Nanobody mutations against ribosomal protein uS15

The binder, a nanobody, covers a mostly helical surface of bacterial small ribosomal subunit protein uS15, where hydrophobic side chains lie among many positive charges. All structures and binding effects here come from computation rather than measurement.

Target: MALEKEEKSQIINNYQLHETDTGSPEVQVALLTERINQLIEHLRVHIHDHHSRRGLLKLVGRRRRLLNYLQSKDRERYRKVINSLGLRR

Starting binder: QVQLQESGGGLVQAGGSLRLSCAASGSISSILDFGWYRQAPGKEREFVAGIIDVDITLYADSVKGRFTISRDNDTVYLQMNSLKPEDTAVYYCAAWRFINDDDDDEETYWGQGTQVTVSS

Computed backbone of the complex, before any changes:
Amino acid sequence: MALEKEEKSQIINNYQLHETDTGSPEVQVALLTERINQLIEHLRVHIHDHHSRRGLLKLVGRRRRLLNYLQSKDRERYRKVINSLGLRR
Amino acid sequence: QVQLQESGGGLVQAGGSLRLSCAASGSISSILDFGWYRQAPGKEREFVAGIIDVDITLYADSVKGRFTISRDNDTVYLQMNSLKPEDTAVYYCAAWRFINDDDDDEETYWGQGTQVTVSS
Repeated sequence: MALEKEEKSQIINNYQLHETDTGSPEVQVALLTERINQLIEHLRVHIHDHHSRRGLLKLVGRRRRLLNYLQSKDRERYRKVINSLGLRR
Repeated sequence: QVQLQESGGGLVQAGGSLRLSCAASGSISSILDFGWYRQAPGKEREFVAGIIDVDITLYADSVKGRFTISRDNDTVYLQMNSLKPEDTAVYYCAAWRFINDDDDDEETYWGQGTQVTVSS
């Protein structure tokens, strides 16, 4: 059996302070970015880990939706978070 | 109802190059990530390259440095250089709808495939 989704989620949750610590879009994007970077590094070594690849796609989609929301609501906050995290969107 | 149509396959000598294209059409308002997979006769379909968001690219070790995935709007390309006989396969484009909440079903779309044959 490939790494179970539940087990992978537990590892990712260890790096994210509980969901209650995600009050702002900027914090959520920052936390997602850390999780995304960790999955990218994992996949560069373990390219055949299909479950991790699917997890990465889901996190990237969630981050994109948050960034789109932030851009539509407050473009200056959007620019600050993009620059702070080194994202080129 | 997303349709993917591959093109650019063919016969090429070892060391040669091909450029595959994958045109996406239909209900593409959802943001989709794209990838290329291949299946040689008698083998399982395997990952070749993927492009997620605008700048996240992933490659199988067997193609790193030789293949380049890129995207222009709703068309995805796979530039294949320094082709080897072991690259012979049917190449499939795949697109993936992101599901970030549990309200939406996860959907994967596949093209019909394009044959790449590399002669020794």

Numbering runs sequentially along each chain, without an antibody scheme. All mutations are in the binder. Each mutant is made from the best design so far, and replaces it only if predicted to be better.

1. Q: Does V54I/E106R push predicted affinity up or down? A: Down. In CDR3, E106 forms salt bridges with target R54 and K58, so an arginine there probably meets repulsion. V54, in CDR2, only grazes target R88 and R89. The mutant has no reliable pose, so its contacts cannot confirm this explanation.

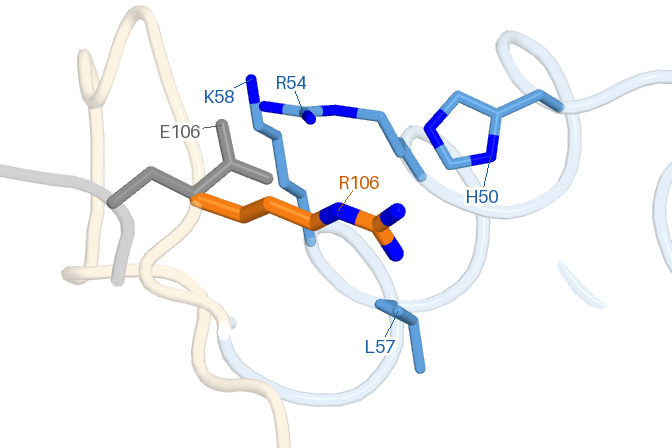
E106R, overlaid on the earlier pose near target R54, L57 and K58, with the old side chain gray, the new one orange and target residues blue, as in all close-ups. These views use one predicted model apiece and draw its polar contacts as dashes; the text counts only contacts that most of the models share.

2. Q: Is T57D/F98Y predicted to help or hurt? A: Neither. In CDR3, F98 rests against target L57 and K58, whereas tyrosine lies against G61 and R65, perhaps an even trade. Binder position 57, in CDR2, has no lasting contact before or after.

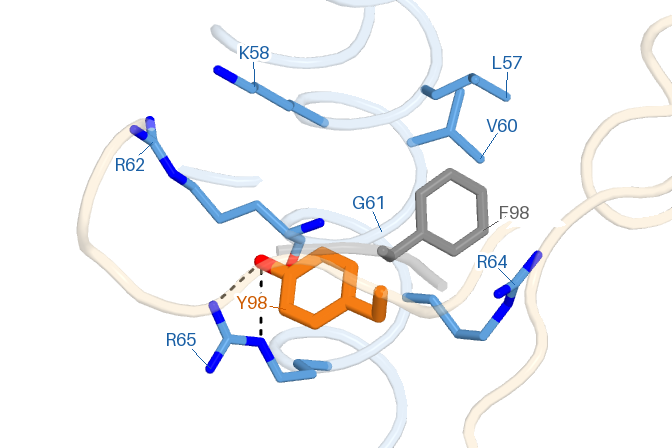
F98Y with target L57, K58, G61 and R65.

3. Q: True or false: D55S/W96T strengthens predicted binding. A: True, and both mutations are kept. In CDR3, W96 lies against target R54 and L57, while threonine holds no steady contact; neither residue at CDR2 position 55 does. Binder D33 gains a salt bridge with target R53, and binder L58 reaches target I47. Removing the bulky ring may let these settle in, though neither mutation is tested alone.

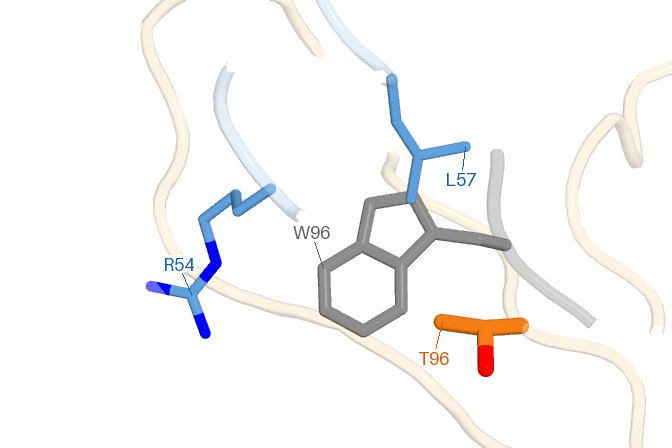
W96T with target R54 and L57.

4. Q: Does D101E/E106L enhance modelled binding? A: Yes, and both carry forward. L106 gives up a salt bridge to target R54 but nestles against R54 and K58, whose long carbon stems can suit leucine. Also in CDR3, E101 leans on target R65, replacing aspartate's bonds to K58 and R62. Binder I31 and D53 gain bonds to target R64, while binder L32 shifts from target V60 and R64 to L57. The gain may reflect this wider rearrangement.

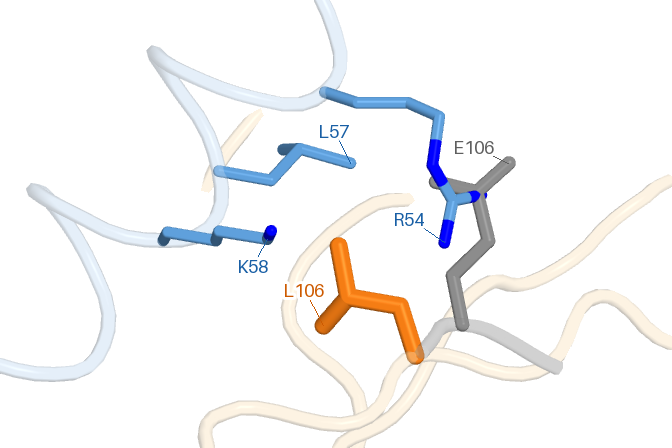
E106L with target R54, L57 and K58, the old binder overlaid on the new pose.

5. Q: What does D33E/V54G/D103S do to predicted affinity? A: Raises it, so all three stay. In CDR1, E33 preserves aspartate's salt bridge to target R53 and contact with L57. G54 loses a faint touch on target R89, and S103, in CDR3, adds a backbone hydrogen bond with target R65. Binder L58 now meets target R53 instead of R44, and binder K64 replaces T57 in bonding to R44. No single mutation can take the credit.

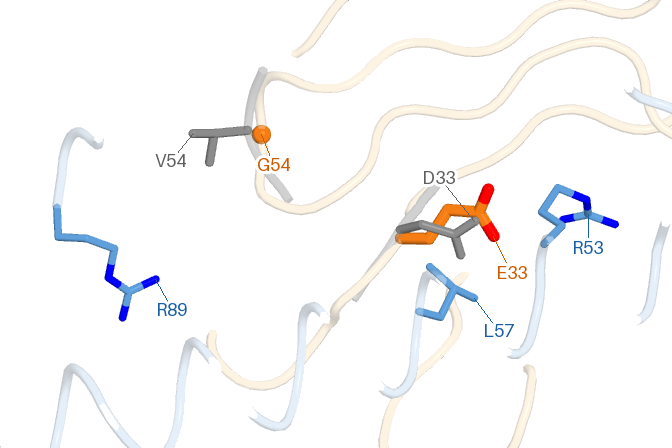
D33E and V54G with target R53, L57 and R89.

6. Q: Can S55D/N100S out-bind the best design so far in the model? A: No, it roughly ties. Position 55 still makes no stable contact. In CDR3, serine keeps asparagine's backbone hydrogen bond with target R65, suggesting that either small polar residue serves.

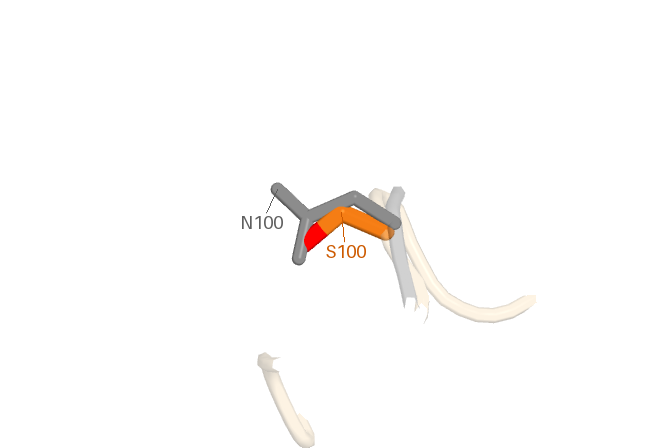
N100S, with no target residue close enough to be drawn.

7. Q: Does L58W/N100W move predicted affinity up or down? A: Far down. In CDR2, tryptophan keeps leucine's contacts with target L43, I47 and R53 and adds L56, but binder F47 loses target R53 and binder K64 loses target R44. W100 merely brushes target R65, without the hydrogen bond. The large rings may displace their neighbours.

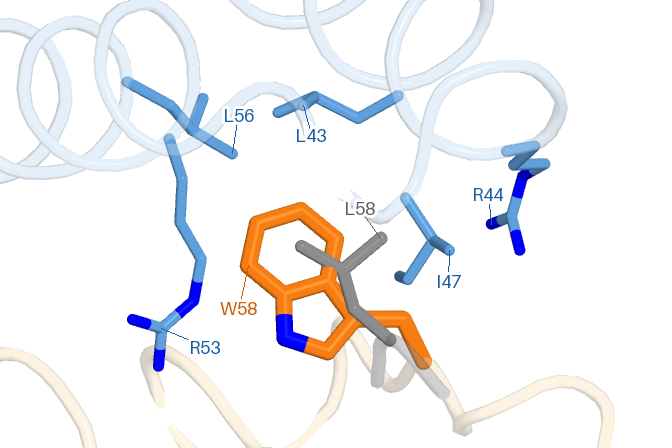
L58W with target L43, R44, I47, R53 and L56.

8. Q: In the model, does L32N/F98N help or hurt? A: Neither. In CDR1, N32 trades leucine's contact with target G61 for hydrogen bonds to R64 and the L57 backbone. N98 largely gives up phenylalanine's packing against target K58, G61 and R65. New polar bonds may offset the lost packing.

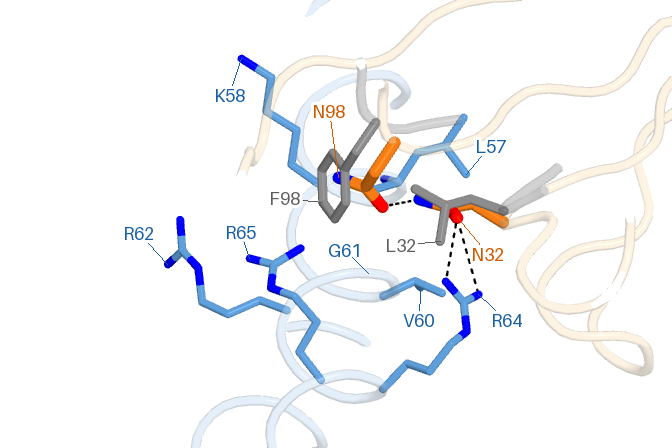
L32N and F98N with target L57, K58, G61, R64 and R65.

9. Q: True or false: S55D/I99A/E107V strengthens predicted binding. A: False; it gets weaker. None of these positions holds the target steadily, before or after, so direct contacts do not explain the drop. Binder T96 loses target L57 and N100 loses target R65, hinting that the two CDR3 mutations alter the loop's shape.

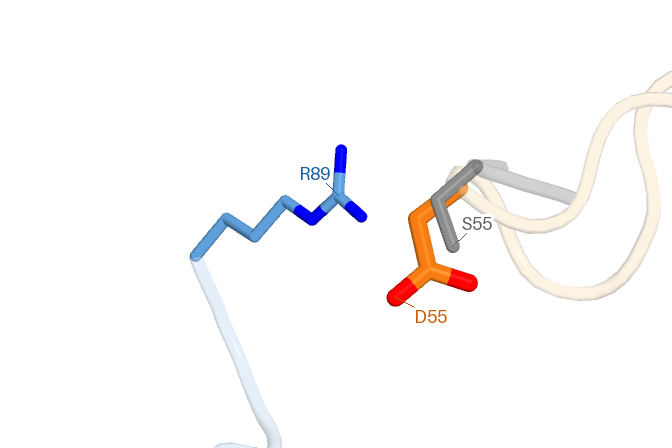
S55D with target R89.

10. Q: Does S29N/L106F enhance predicted binding? A: No, it is about unaltered. In CDR1, N29 retains the backbone hydrogen bond with target R64. F106 keeps leucine's contacts with target R54 and L57 but loses K58, which forms a salt bridge with binder D104 instead. Either hydrophobic residue seems acceptable at 106.

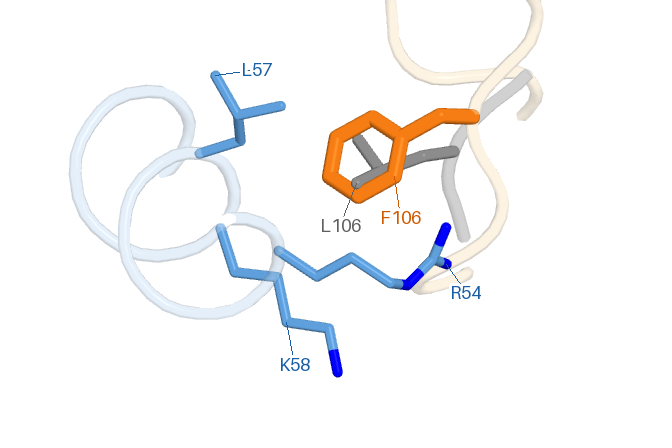
L106F with target R54, L57 and K58.

11. Q: What does S29N/E101M/S103P do to modelled affinity? A: Leaves it about unchanged. N29 and M101 keep their backbone bonds with target R64 and R65 respectively, as suits bonds that depend little on the side chain. P103 exchanges serine's hydrogen bond with target R65 for packing against G61, R62 and R65, while binder F98 loses target K58 and R65.

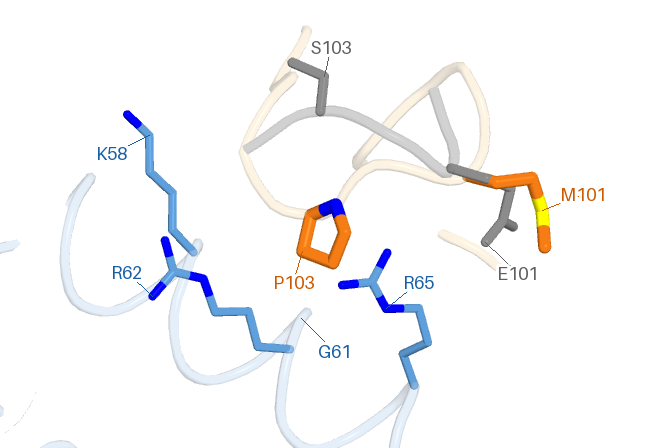
S103P and E101M with target K58, G61, R62 and R65, the old binder overlaid on the new pose.

12. Q: Is S30I/F98Y predicted to out-bind the best design so far? A: No, it falls short. Y98 loses target K58 but hydrogen-bonds to the R62 backbone, and binder N100 loses its bond with target R65. In CDR1, I30 only skims target R64, as serine does. F98Y appears in an earlier tie, which casts suspicion on S30I, although the surrounding sequence differs.

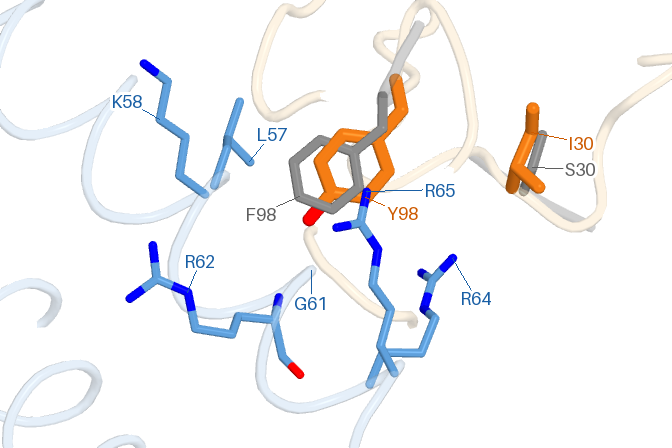
F98Y and S30I with target K58, G61, R62, R64 and R65.

13. Q: Does I52E/Y59L/F98P push expected affinity up or down? A: Down. In CDR2, I52 sits against target L56, L57 and V60, a hydrophobic patch poorly suited to a charge, and glutamate scarcely makes contact. P98 loses phenylalanine's packing, and binder N100 and E101 lose their bonds with target R65. Position 59, in CDR2, grazes target I47 either way. The loss of packing at 52, 98 or both plausibly explains the drop.

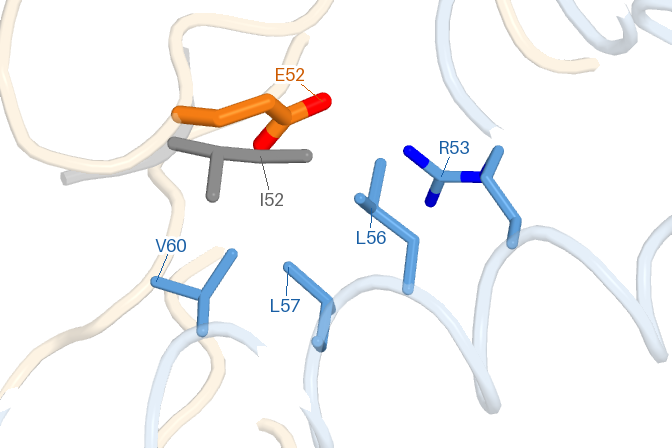
I52E with target R53, L56, L57 and V60.

14. Q: Is L58N/S103K/L106A expected to help or hurt? A: It hurts greatly, and no dependable pose emerges. Polar asparagine replaces the leucine against target L43, I47 and R53, and alanine shortens the one against R54, L57 and K58. Lysine brings positive charge where serine bonds with target R65. Any of these could contribute.

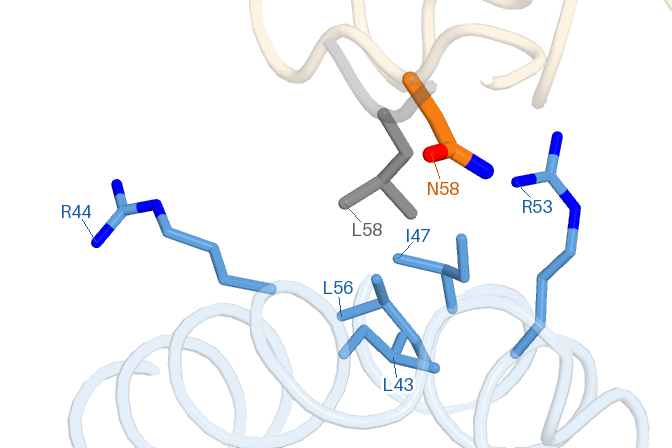
L58N with target L43, R44, I47, R53 and L56.

15. Q: True or false: E33S/N100I strengthens modelled binding. A: False; it weakens. Short, uncharged S33 loses the salt bridge to target R53, and binder Y37 loses its hydrogen bond to that arginine. I100 drops the bond with target R65, as does binder S103. Weakening the hold on both arginines is the likely cost.

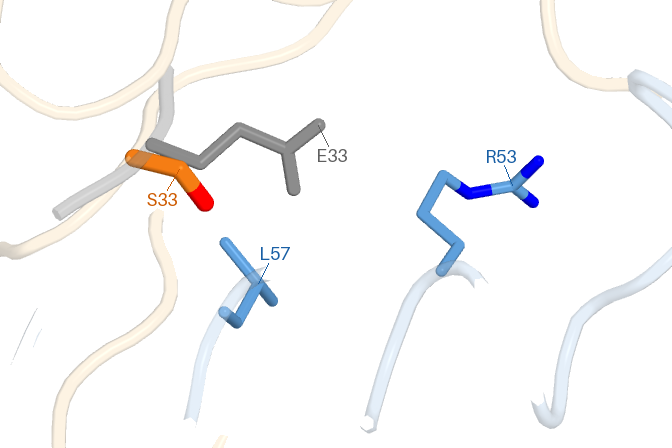
E33S with target R53 and L57.

16. Q: Does I31W/Y59F enhance computed binding? A: No, it barely changes. In CDR1, W31 keeps the backbone hydrogen bond with target R64, and F59 brushes target I47 just as tyrosine does. Neither side chain appears central to the interface.

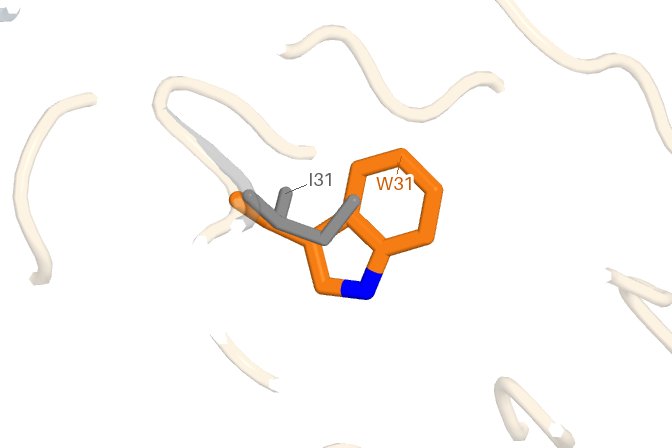
I31W, with no target residue near enough to be drawn.

17. Q: What does S30V/L58I do to predicted affinity? A: Lowers it. Isoleucine branches nearer the backbone than leucine and only skims target L43, I47 and L56, suggesting that shape matters at 58 as well as hydrophobicity. V30, like serine, hardly reaches target R64, but may share the blame.

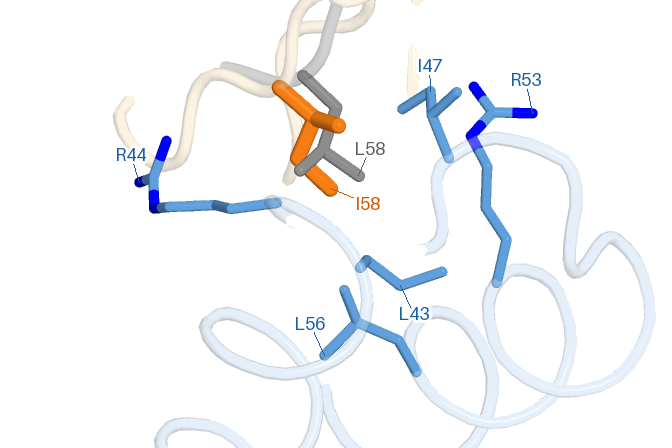
L58I with target L43, R44, I47, R53 and L56.

18. Q: Can S30N/L58W out-bind the best design so far in the model? A: No, it falls short. W58 spreads across target I40, L43, R44, I47 and L56 but leaves R53. Binder D53 loses target V60, and binder K64 again loses target R44, so the broader contact may come at its neighbours' expense. N30 remains marginal at target R64.

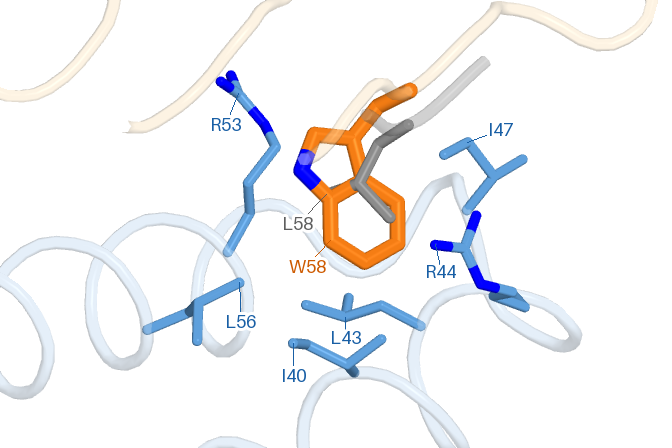
L58W with target I40, L43, R44, I47, R53 and L56.

The best design overall is mutant 5, carrying D33E/V54G/D55S/W96T/D101E/D103S/E106L. It is predicted to bind far better than the start, with moderate confidence in the modelled interface.

Final binder: QVQLQESGGGLVQAGGSLRLSCAASGSISSILEFGWYRQAPGKEREFVAGIIDGSITLYADSVKGRFTISRDNDTVYLQMNSLKPEDTAVYYCAATRFINEDSDDLETYWGQGTQVTVSS

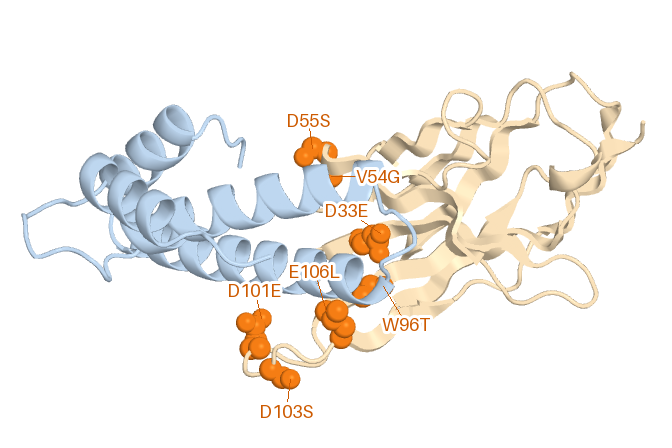
The final complex, with the target pale blue, the binder pale orange and side chains that differ from the start as orange spheres.

The predictions favor hydrophobic packing flanked by polar contacts, though every mutant combines changes, so individual preferences are inferred. Binder F47, I52, I56 and L58 cover target I40, L43, I47, L56, L57 and V60, with leucine the preferred fit at 58. Binder 106 suits leucine or phenylalanine against target R54 and L57, and a small residue at 96 accompanies an improvement. Acidic side chains at binder 33, 53 and 104 pair with target arginines. Binder 29, 31 and 101 form backbone bonds with target R64 or R65 and tolerate substitution, while 100 does best small and polar.

The predictions argue against positive charge at binder 103 or 106, a charge at 52, losing the acid at 33, large hydrophobic residues at 100, and replacing S30 or L58.